# Mutations in a nanobody designed against the LexA repressor

Target, the bacterial LexA repressor: MKTKEKILTVIQDFVDDYGYPPSIREIAKKVGLKSTKGIKVHLDNLAKQGLIHKVSGQARSIRIKPKSLPIVGRVAAGLPELAFEEIEGYFNPSQWRGCFLLKVNGDSMIGAHIYAGDLVVVKPGTEVFNNDIVVAHAEGETTVKRLKKLGNAFVLKPENTAYPVVRGKFDIIGKVIGVIRKI

Starting nanobody, numbered sequentially along the chain: AVQLQASGGGFVQPGGSLRLSCAASGFTFSTYAMGWFRQAPGKEREFVSAISQFLYNTYYADSVKGRFTISRDNSKNTVYLQMNSLRAEDTATYYCAAGLWWRDLEGGNAQYWGQGTQVTVSS

This is the structural model for those sequences.
Amino acid sequence: MKTKEKILTVIQDFVDDYGYPPSIREIAKKVGLKSTKGIKVHLDNLAKQGLIHKVSGQARSIRIKPKSLPIVGRVAAGLPELAFEEIEGYFNPSQWRGCFLLKVNGDSMIGAHIYAGDLVVVKPGTEVFNNDIVVAHAEGETTVKRLKKLGNAFVLKPENTAYPVVRGKFDIIGKVIGVIRKI
Amino acid sequence: AVQLQASGGGFVQPGGSLRLSCAASGFTFSTYAMGWFRQAPGKEREFVSAISQFLYNTYYADSVKGRFTISRDNSKNTVYLQMNSLRAEDTATYYCAAGLWWRDLEGGNAQYWGQGTQVTVSS
Repeated sequence: MKTKEKILTVIQDFVDDYGYPPSIREIAKKVGLKSTKGIKVHLDNLAKQGLIHKVSGQARSIRIKPKSLPIVGRVAAGLPELAFEEIEGYFNPSQWRGCFLLKVNGDSMIGAHIYAGDLVVVKPGTEVFNNDIVVAHAEGETTVKRLKKLGNAFVLKPENTAYPVVRGKFDIIGKVIGVIRKI
Repeated sequence: AVQLQASGGGFVQPGGSLRLSCAASGFTFSTYAMGWFRQAPGKEREFVSAISQFLYNTYYADSVKGRFTISRDNSKNTVYLQMNSLRAEDTATYYCAAGLWWRDLEGGNAQYWGQGTQVTVSS
């Protein structure tokens, strides 16, 4: 395995795991090299090849296109390639580790733009607060609703005026943190 | 590492009381449902009680309703089982468990299990 390919893999894996780039020292440790000078030479070669981008004079200055999907603010005509300067961030499904997807079967949440056929991303094991959208178990059924505090009690509020507020006993399964809809 | 440490077991006469405690570490206690299970020698482990994480709803096996009370103290990361009016058939090793939904606990599908504490009810 070529050292420069190993370095690129180390950078990619680190960004995927931690959400920020590794230092040169961290790269050297992971690849088993004692000298950061050797790492810098390889990084310069990777930059010349367009596989990374370096910002001079800064720690953790390596920018890389991760394996995840780039988030862009605008798209130029012809879409042949995205510059690093156009990227506002990245989406990586590993950020949803520990979550599950729930398919929405009804229309009680259309006021929050959650429609039948959508997949909601549910994060269990996290704190929930007033106004969060939650997955709850109520009256023998699993439901997606907004959690609302009414005085000293919580209720499940639909985001559709055709449906009643759920005021009885319920258990919160998790917090909805995203929606996936295939067009 | 996740740890669930149950304590408070012992020997007690029929009609007596015991309070079990389960101290938790290594996870965010306040966001988990907590439960108690028991296993007598030669029998399958059975659900005893659960308490939900947000609203503290409580659930009990029919055999212990009215005699046992589950509670939790999130400031101490601890779940309790107050056992009153104990009977010989309550003799078992008692285990605490954690899960994200009480129905998973009721079904024996806990995410984390503790080591047990022995309860013996005998004359």

All structures and all changes in affinity described here are computed, not measured.

## Leu55Val

The first step shortens binder Leu55, a CDR2 residue resting against target Phe154 and Phe170. Leu55Val is expected to reduce affinity, so the starting sequence remains the working design. No reliable binding pose emerges. Valine probably cannot reach the two aromatic rings as well as leucine does.

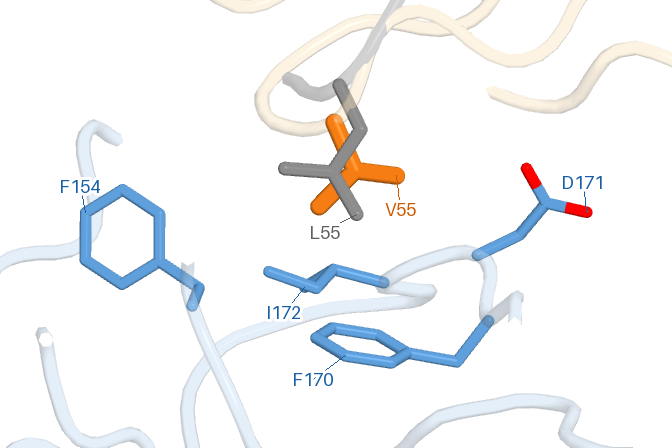
Leu55Val near target Phe154 and Phe170, with the old side chain gray, the new one orange and target residues blue. Only one of the repeated predictions is pictured each time, with dashes for its possible hydrogen bonds; the text follows the consensus of the predictions, so the two can differ.

## Thr31Phe/Gln111Asn

Binder Thr31 in CDR1 lies along target Gly125, Thr126 and Glu127 and hydrogen-bonds to the Gly125 backbone, while binder Gln111 in CDR3 has no lasting contact. The pair is expected to reduce affinity and is dropped. The variant cannot be placed with confidence. Phenylalanine cannot keep threonine's side-chain hydrogen bonding, a plausible cost, but neither mutation is tested alone.

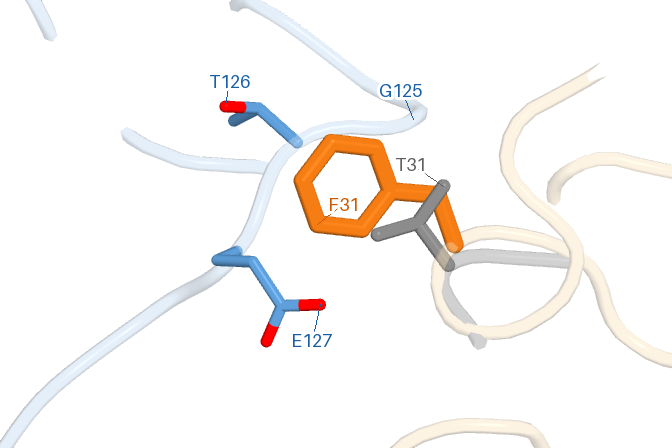
Thr31Phe overlaid on the earlier pose, beside target Gly125, Thr126 and Glu127.

## Ser52Gly

This mutation removes the side chain of binder Ser52 in CDR2, which hydrogen-bonds to target Asp171. Reduced affinity is expected, and serine stays. The new pose is uncertain, but the carboxylate presumably loses a partner, and glycine may also loosen the loop.

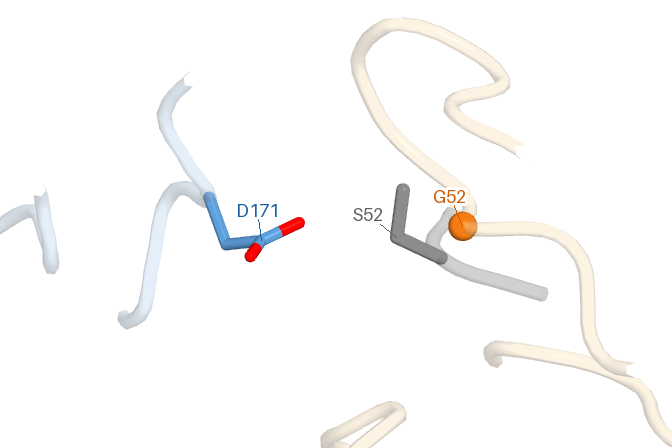
Ser52Gly beside target Asp171.

## Asp104Trp

Binder Asp104 in CDR3 makes no consistent contact with the target. Tryptophan here is expected to enhance affinity and enters the working design. It settles against target Phe100, while binder Trp102 stops packing against target Asp171. The large indole probably helps by reaching hydrophobic surface that a short, charged aspartate leaves unused.

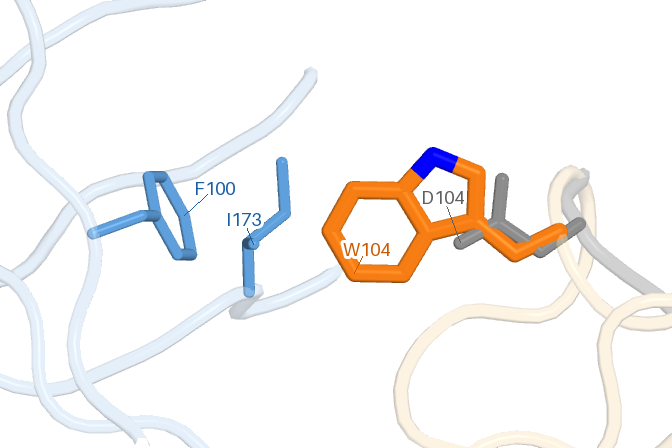
Asp104Trp with target Phe100 and Ile173.

## Phe54Tyr/Arg103Gly

Binder Phe54 in CDR2 sits against target Val128 and Ile172, whereas binder Arg103 in CDR3 only grazes target His137. Together the mutations are expected to enhance affinity, and both are carried forward.

Tyr54 keeps the packing and adds a hydrogen bond to the target Thr126 backbone; Gly103 has no stable contact. Target Asp171 gains a hydrogen bond from binder Trp101 and packing from Trp102, but loses its bonds to binder Asn57 and Tyr59. Tyr59 also eases away from target Lys169. The added backbone bond or a more flexible CDR3 could explain the gain, and this step cannot separate them.

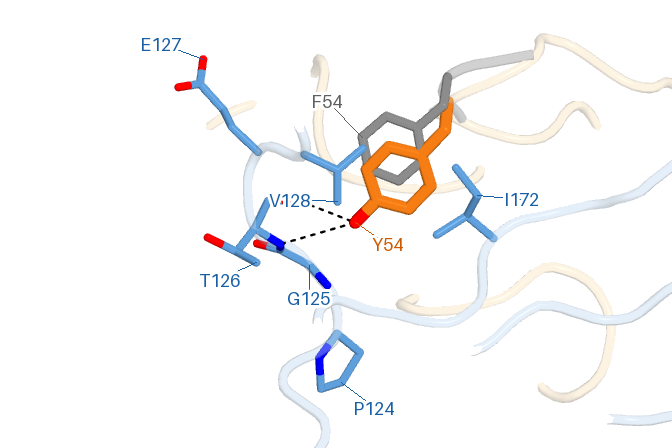
Phe54Tyr with target Thr126, Val128 and Ile172.

## Asn57Phe

In CDR2, binder Asn57 touches target Lys169 and hydrogen-bonds to the backbone of target Phe170. Phenylalanine is expected to reduce affinity sharply and is not kept. No dependable pose results. A bulky ring probably fits poorly where a small amide satisfies a polar backbone group.

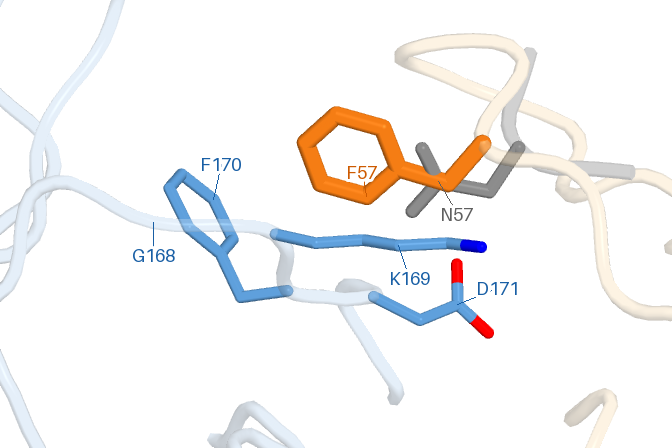
Asn57Phe near target Lys169, Phe170 and Asp171.

## Tyr54Phe

This reversion removes the hydroxyl from binder Tyr54, which bonds to the target Thr126 backbone and contacts target Val128 and Ile172. Affinity is expected to stay about the same, and the working design retains tyrosine. Phe54 preserves the packing without the bond. The hydroxyl therefore seems to add little, which points to Arg103Gly as the likelier source of the earlier gain.

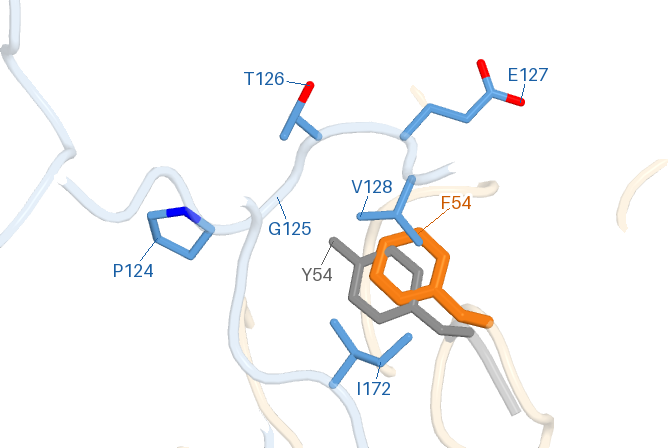
Tyr54Phe with target Thr126, Val128 and Ile172.

## Leu55Tyr

An aromatic ring replaces binder Leu55 against target Phe154 and Phe170. A large reduction in affinity is expected, so leucine remains. Tyr55 touches both rings and also target Ile172, and binder Trp102 gains a hydrogen bond to target Asp171. These contacts do not explain the loss, though crowding or a poorly solvated hydroxyl might.

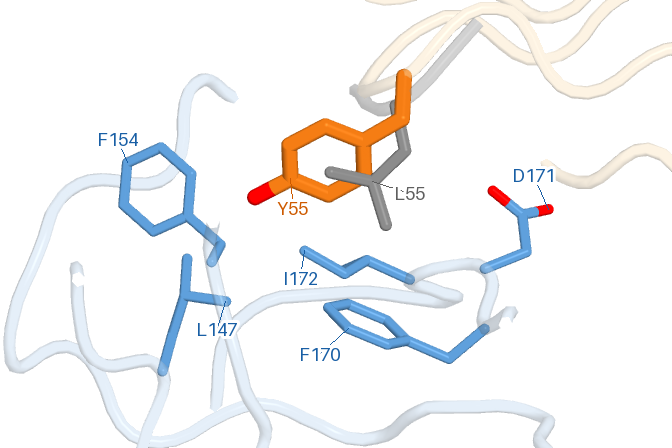
Leu55Tyr among target Phe154, Phe170 and Ile172.

## Thr31Asn

Binder Thr31, which follows the target loop from Gly125 to Glu127 and bonds to the Gly125 backbone, becomes asparagine. This is expected to leave affinity essentially unchanged and is not adopted. Asn31 contacts target Gly125 and Thr126 and bonds instead to the Glu127 backbone. One backbone bond apparently substitutes for the other.

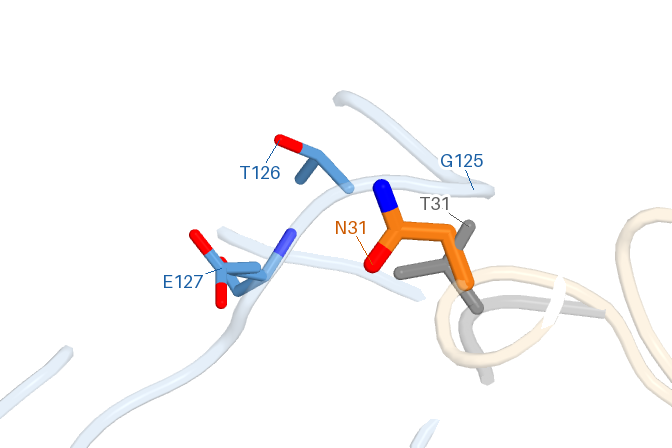
Thr31Asn beside target Gly125, Thr126 and Glu127.

## Asn57Arg

A long, charged side chain replaces binder Asn57, which rests on target Lys169 and bonds to the target Phe170 backbone. The mutation is expected to reduce affinity greatly and is discarded. The complex cannot be modelled reliably. Repulsion from Lys169 may contribute, but excess size would account for both arginine and phenylalanine.

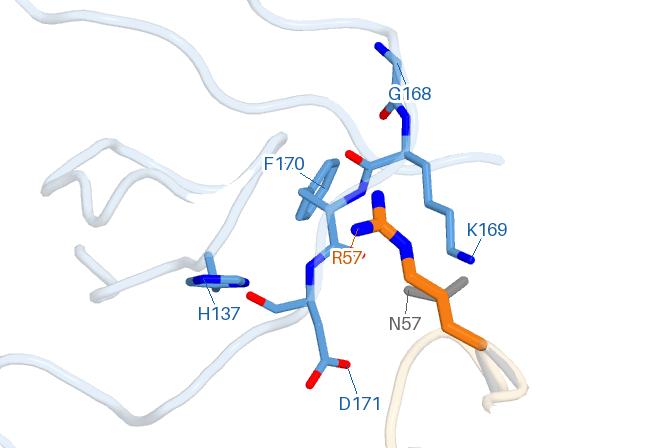
Asn57Arg overlaid on the earlier pose, near target Lys169, Phe170 and Asp171.

## Thr31His

This step puts an imidazole at binder Thr31, the hydrogen-bond partner of target Gly125 and a neighbour of target Thr126 and Glu127. Little change in affinity is expected, and threonine stays. His31 reproduces both the packing and the backbone bond, suggesting that a ring is tolerated here if it can hydrogen-bond.

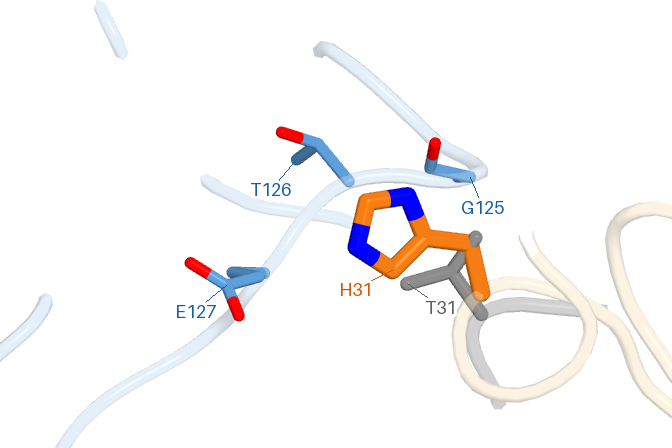
Thr31His beside target Gly125, Thr126 and Glu127.

## Thr31Glu/Leu55Ile

Binder Thr31, on the target loop from Gly125 to Glu127, becomes acidic, and binder Leu55, against target Phe154 and Phe170, becomes its β-branched isomer. The combination is expected to reduce affinity strongly, and neither mutation is kept. No trustworthy pose is found. Glutamate may repel target Glu127 and isoleucine may fit the rings poorly, but their shares of the loss are unknown.

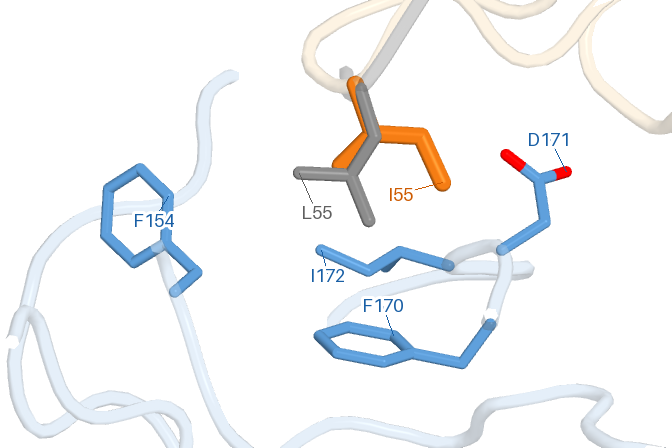
Leu55Ile overlaid on the earlier pose, near target Phe154 and Phe170.

## Ser52Thr/Tyr59Arg

Binder Ser52 hydrogen-bonds to target Asp171, while binder Tyr59, also in CDR2, now only brushes target Lys169 and Asp171. Greatly reduced affinity is expected, leaving the working design as it is. The variant's placement is unresolved. Threonine's extra methyl could disturb the Asp171 bond, or arginine could be repelled by Lys169.

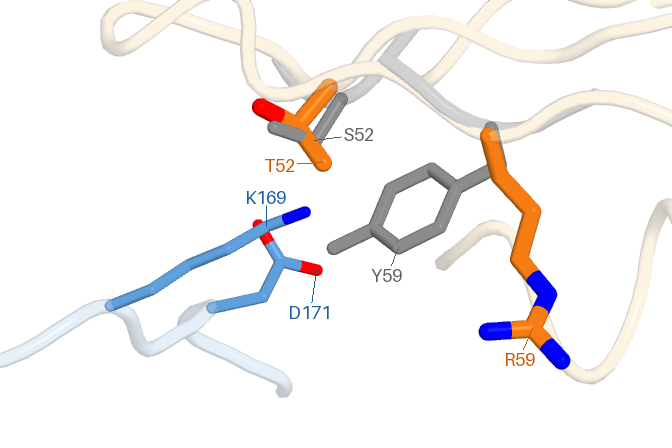
Ser52Thr/Tyr59Arg overlaid on the earlier pose, with target Lys169 and Asp171.

## Thr31Gln

Glutamine replaces binder Thr31, which bonds to the target Gly125 backbone and lies against that loop through Glu127. The mutation is expected to reduce affinity and is set aside. Gln31 still touches target Gly125 and Thr126 but loses Glu127 and the backbone bond, although binder Trp102 gains a bond to target Asp171. Glutamine may be too long and flexible to engage the backbone as threonine, asparagine and histidine do.

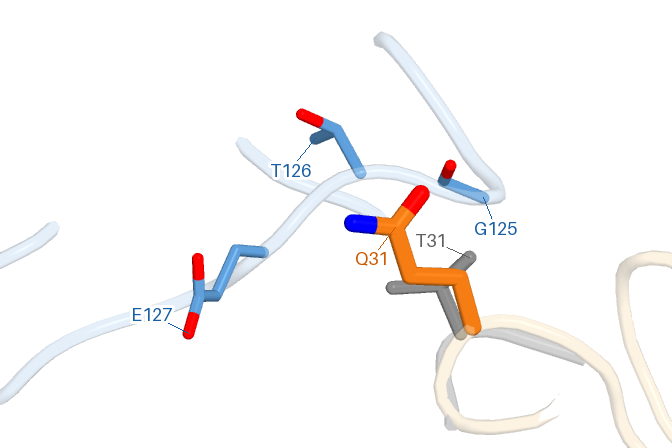
Thr31Gln beside target Gly125, Thr126 and Glu127.

## Leu55Gly/Leu100Gly

Two binder side chains are removed: Leu55, against target Phe154 and Phe170, and Leu100 in CDR3, against target Pro124. This is expected to reduce affinity severely, so both leucines stay. No convincing pose remains. Lost hydrophobic packing and looser loops are likely causes, though the effect cannot be assigned to either position.

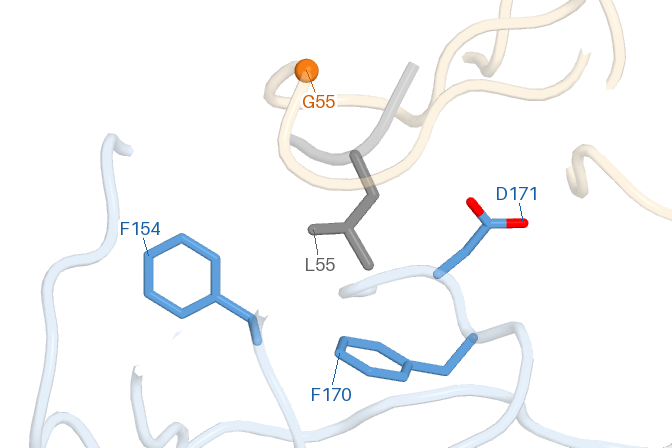
Leu55Gly near target Phe154 and Phe170.

## Leu100Tyr

Binder Leu100, which contacts target Pro124, becomes tyrosine. Enhanced affinity is expected, and the mutation joins the working design. Tyr100 covers both target Pro124 and Gly125. Binder Asn57 and Tyr59 regain their bonds to target Asp171, and Tyr59 again meets target Lys169, while Asp171 loses its bond to binder Trp101 and its packing with Trp102. A flat ring probably suits the proline and glycine surface, and the restored CDR2 contacts may also help.

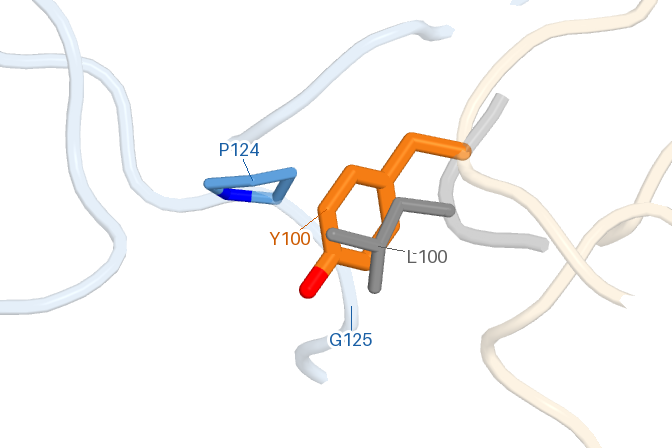
Leu100Tyr with target Pro124 and Gly125.

## Thr31Ser/Ser52Lys

Binder Thr31, along target Gly125 to Glu127, loses a methyl group, and binder Ser52, bonded to target Asp171, becomes lysine. The pair is expected to reduce affinity steeply and is not retained. Its binding geometry is uncertain. Lysine may be too long for this site despite its complementary charge, but a contribution from Thr31Ser cannot be excluded.

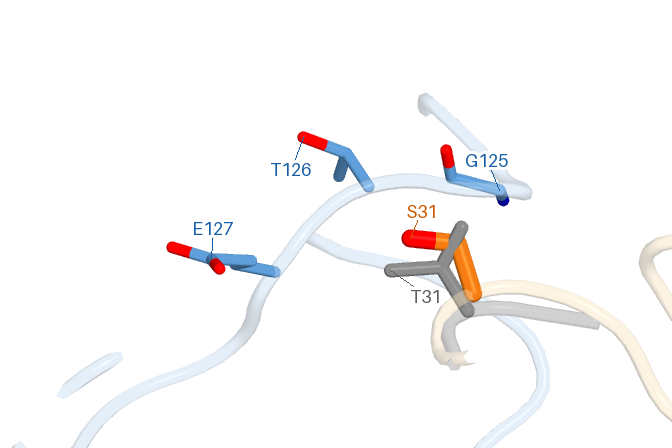
Thr31Ser overlaid on the earlier pose, beside target Gly125, Thr126 and Glu127.

## Phe54Tyr/Leu100Tyr/Arg103Gly/Asp104Trp

The best design overall carries these four mutations: AVQLQASGGGFVQPGGSLRLSCAASGFTFSTYAMGWFRQAPGKEREFVSAISQYLYNTYYADSVKGRFTISRDNSKNTVYLQMNSLRAEDTATYYCAAGYWWGWLEGGNAQYWGQGTQVTVSS

Together they are expected to enhance affinity greatly over the starting nanobody, although the interface is predicted with only moderate confidence.

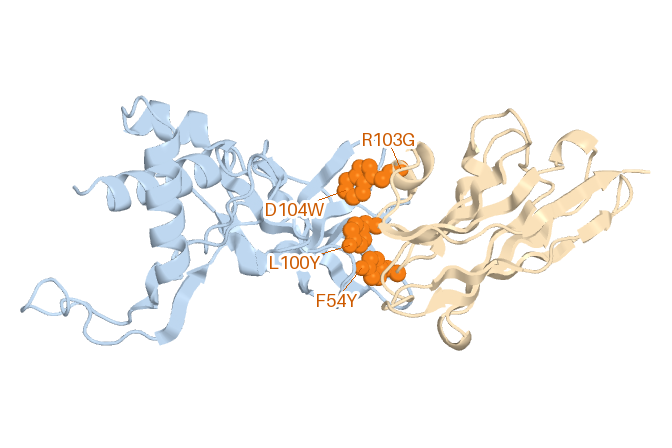
The whole final complex, with the target pale blue, the binder pale orange and side chains that differ from the start as orange spheres.

The predictions favor a binder that brings aromatic CDR3 side chains to this target: Tyr100 over target Pro124 and Gly125, and Trp104 against target Phe100 and Ile173. Binder Trp101 contacts target His137, Asp171 and Ile173, and binder Trp102 bonds to Asp171, though neither is varied. Glycine appears preferable to arginine at binder position 103.

In CDR2, they favor small polar residues, Ser52 and Asn57, which join Tyr59 in bonding to target Asp171, with Asn57 also engaging the target Phe170 backbone. Leucine is the preferred fit at binder position 55, against target Phe154 and Phe170, while position 54 accepts tyrosine or phenylalanine against target Val128 and Ile172. In CDR1, position 31 suits threonine, asparagine or histidine, each able to bond to the backbone of the target loop from Gly125 to Glu127.

The binder substitutions predicted to be worth avoiding are glycine at 52, valine or tyrosine at 55, bulky residues at 57 and glutamine at 31. Larger residues at 52 also look unfavorable, although that evidence comes only from paired mutations.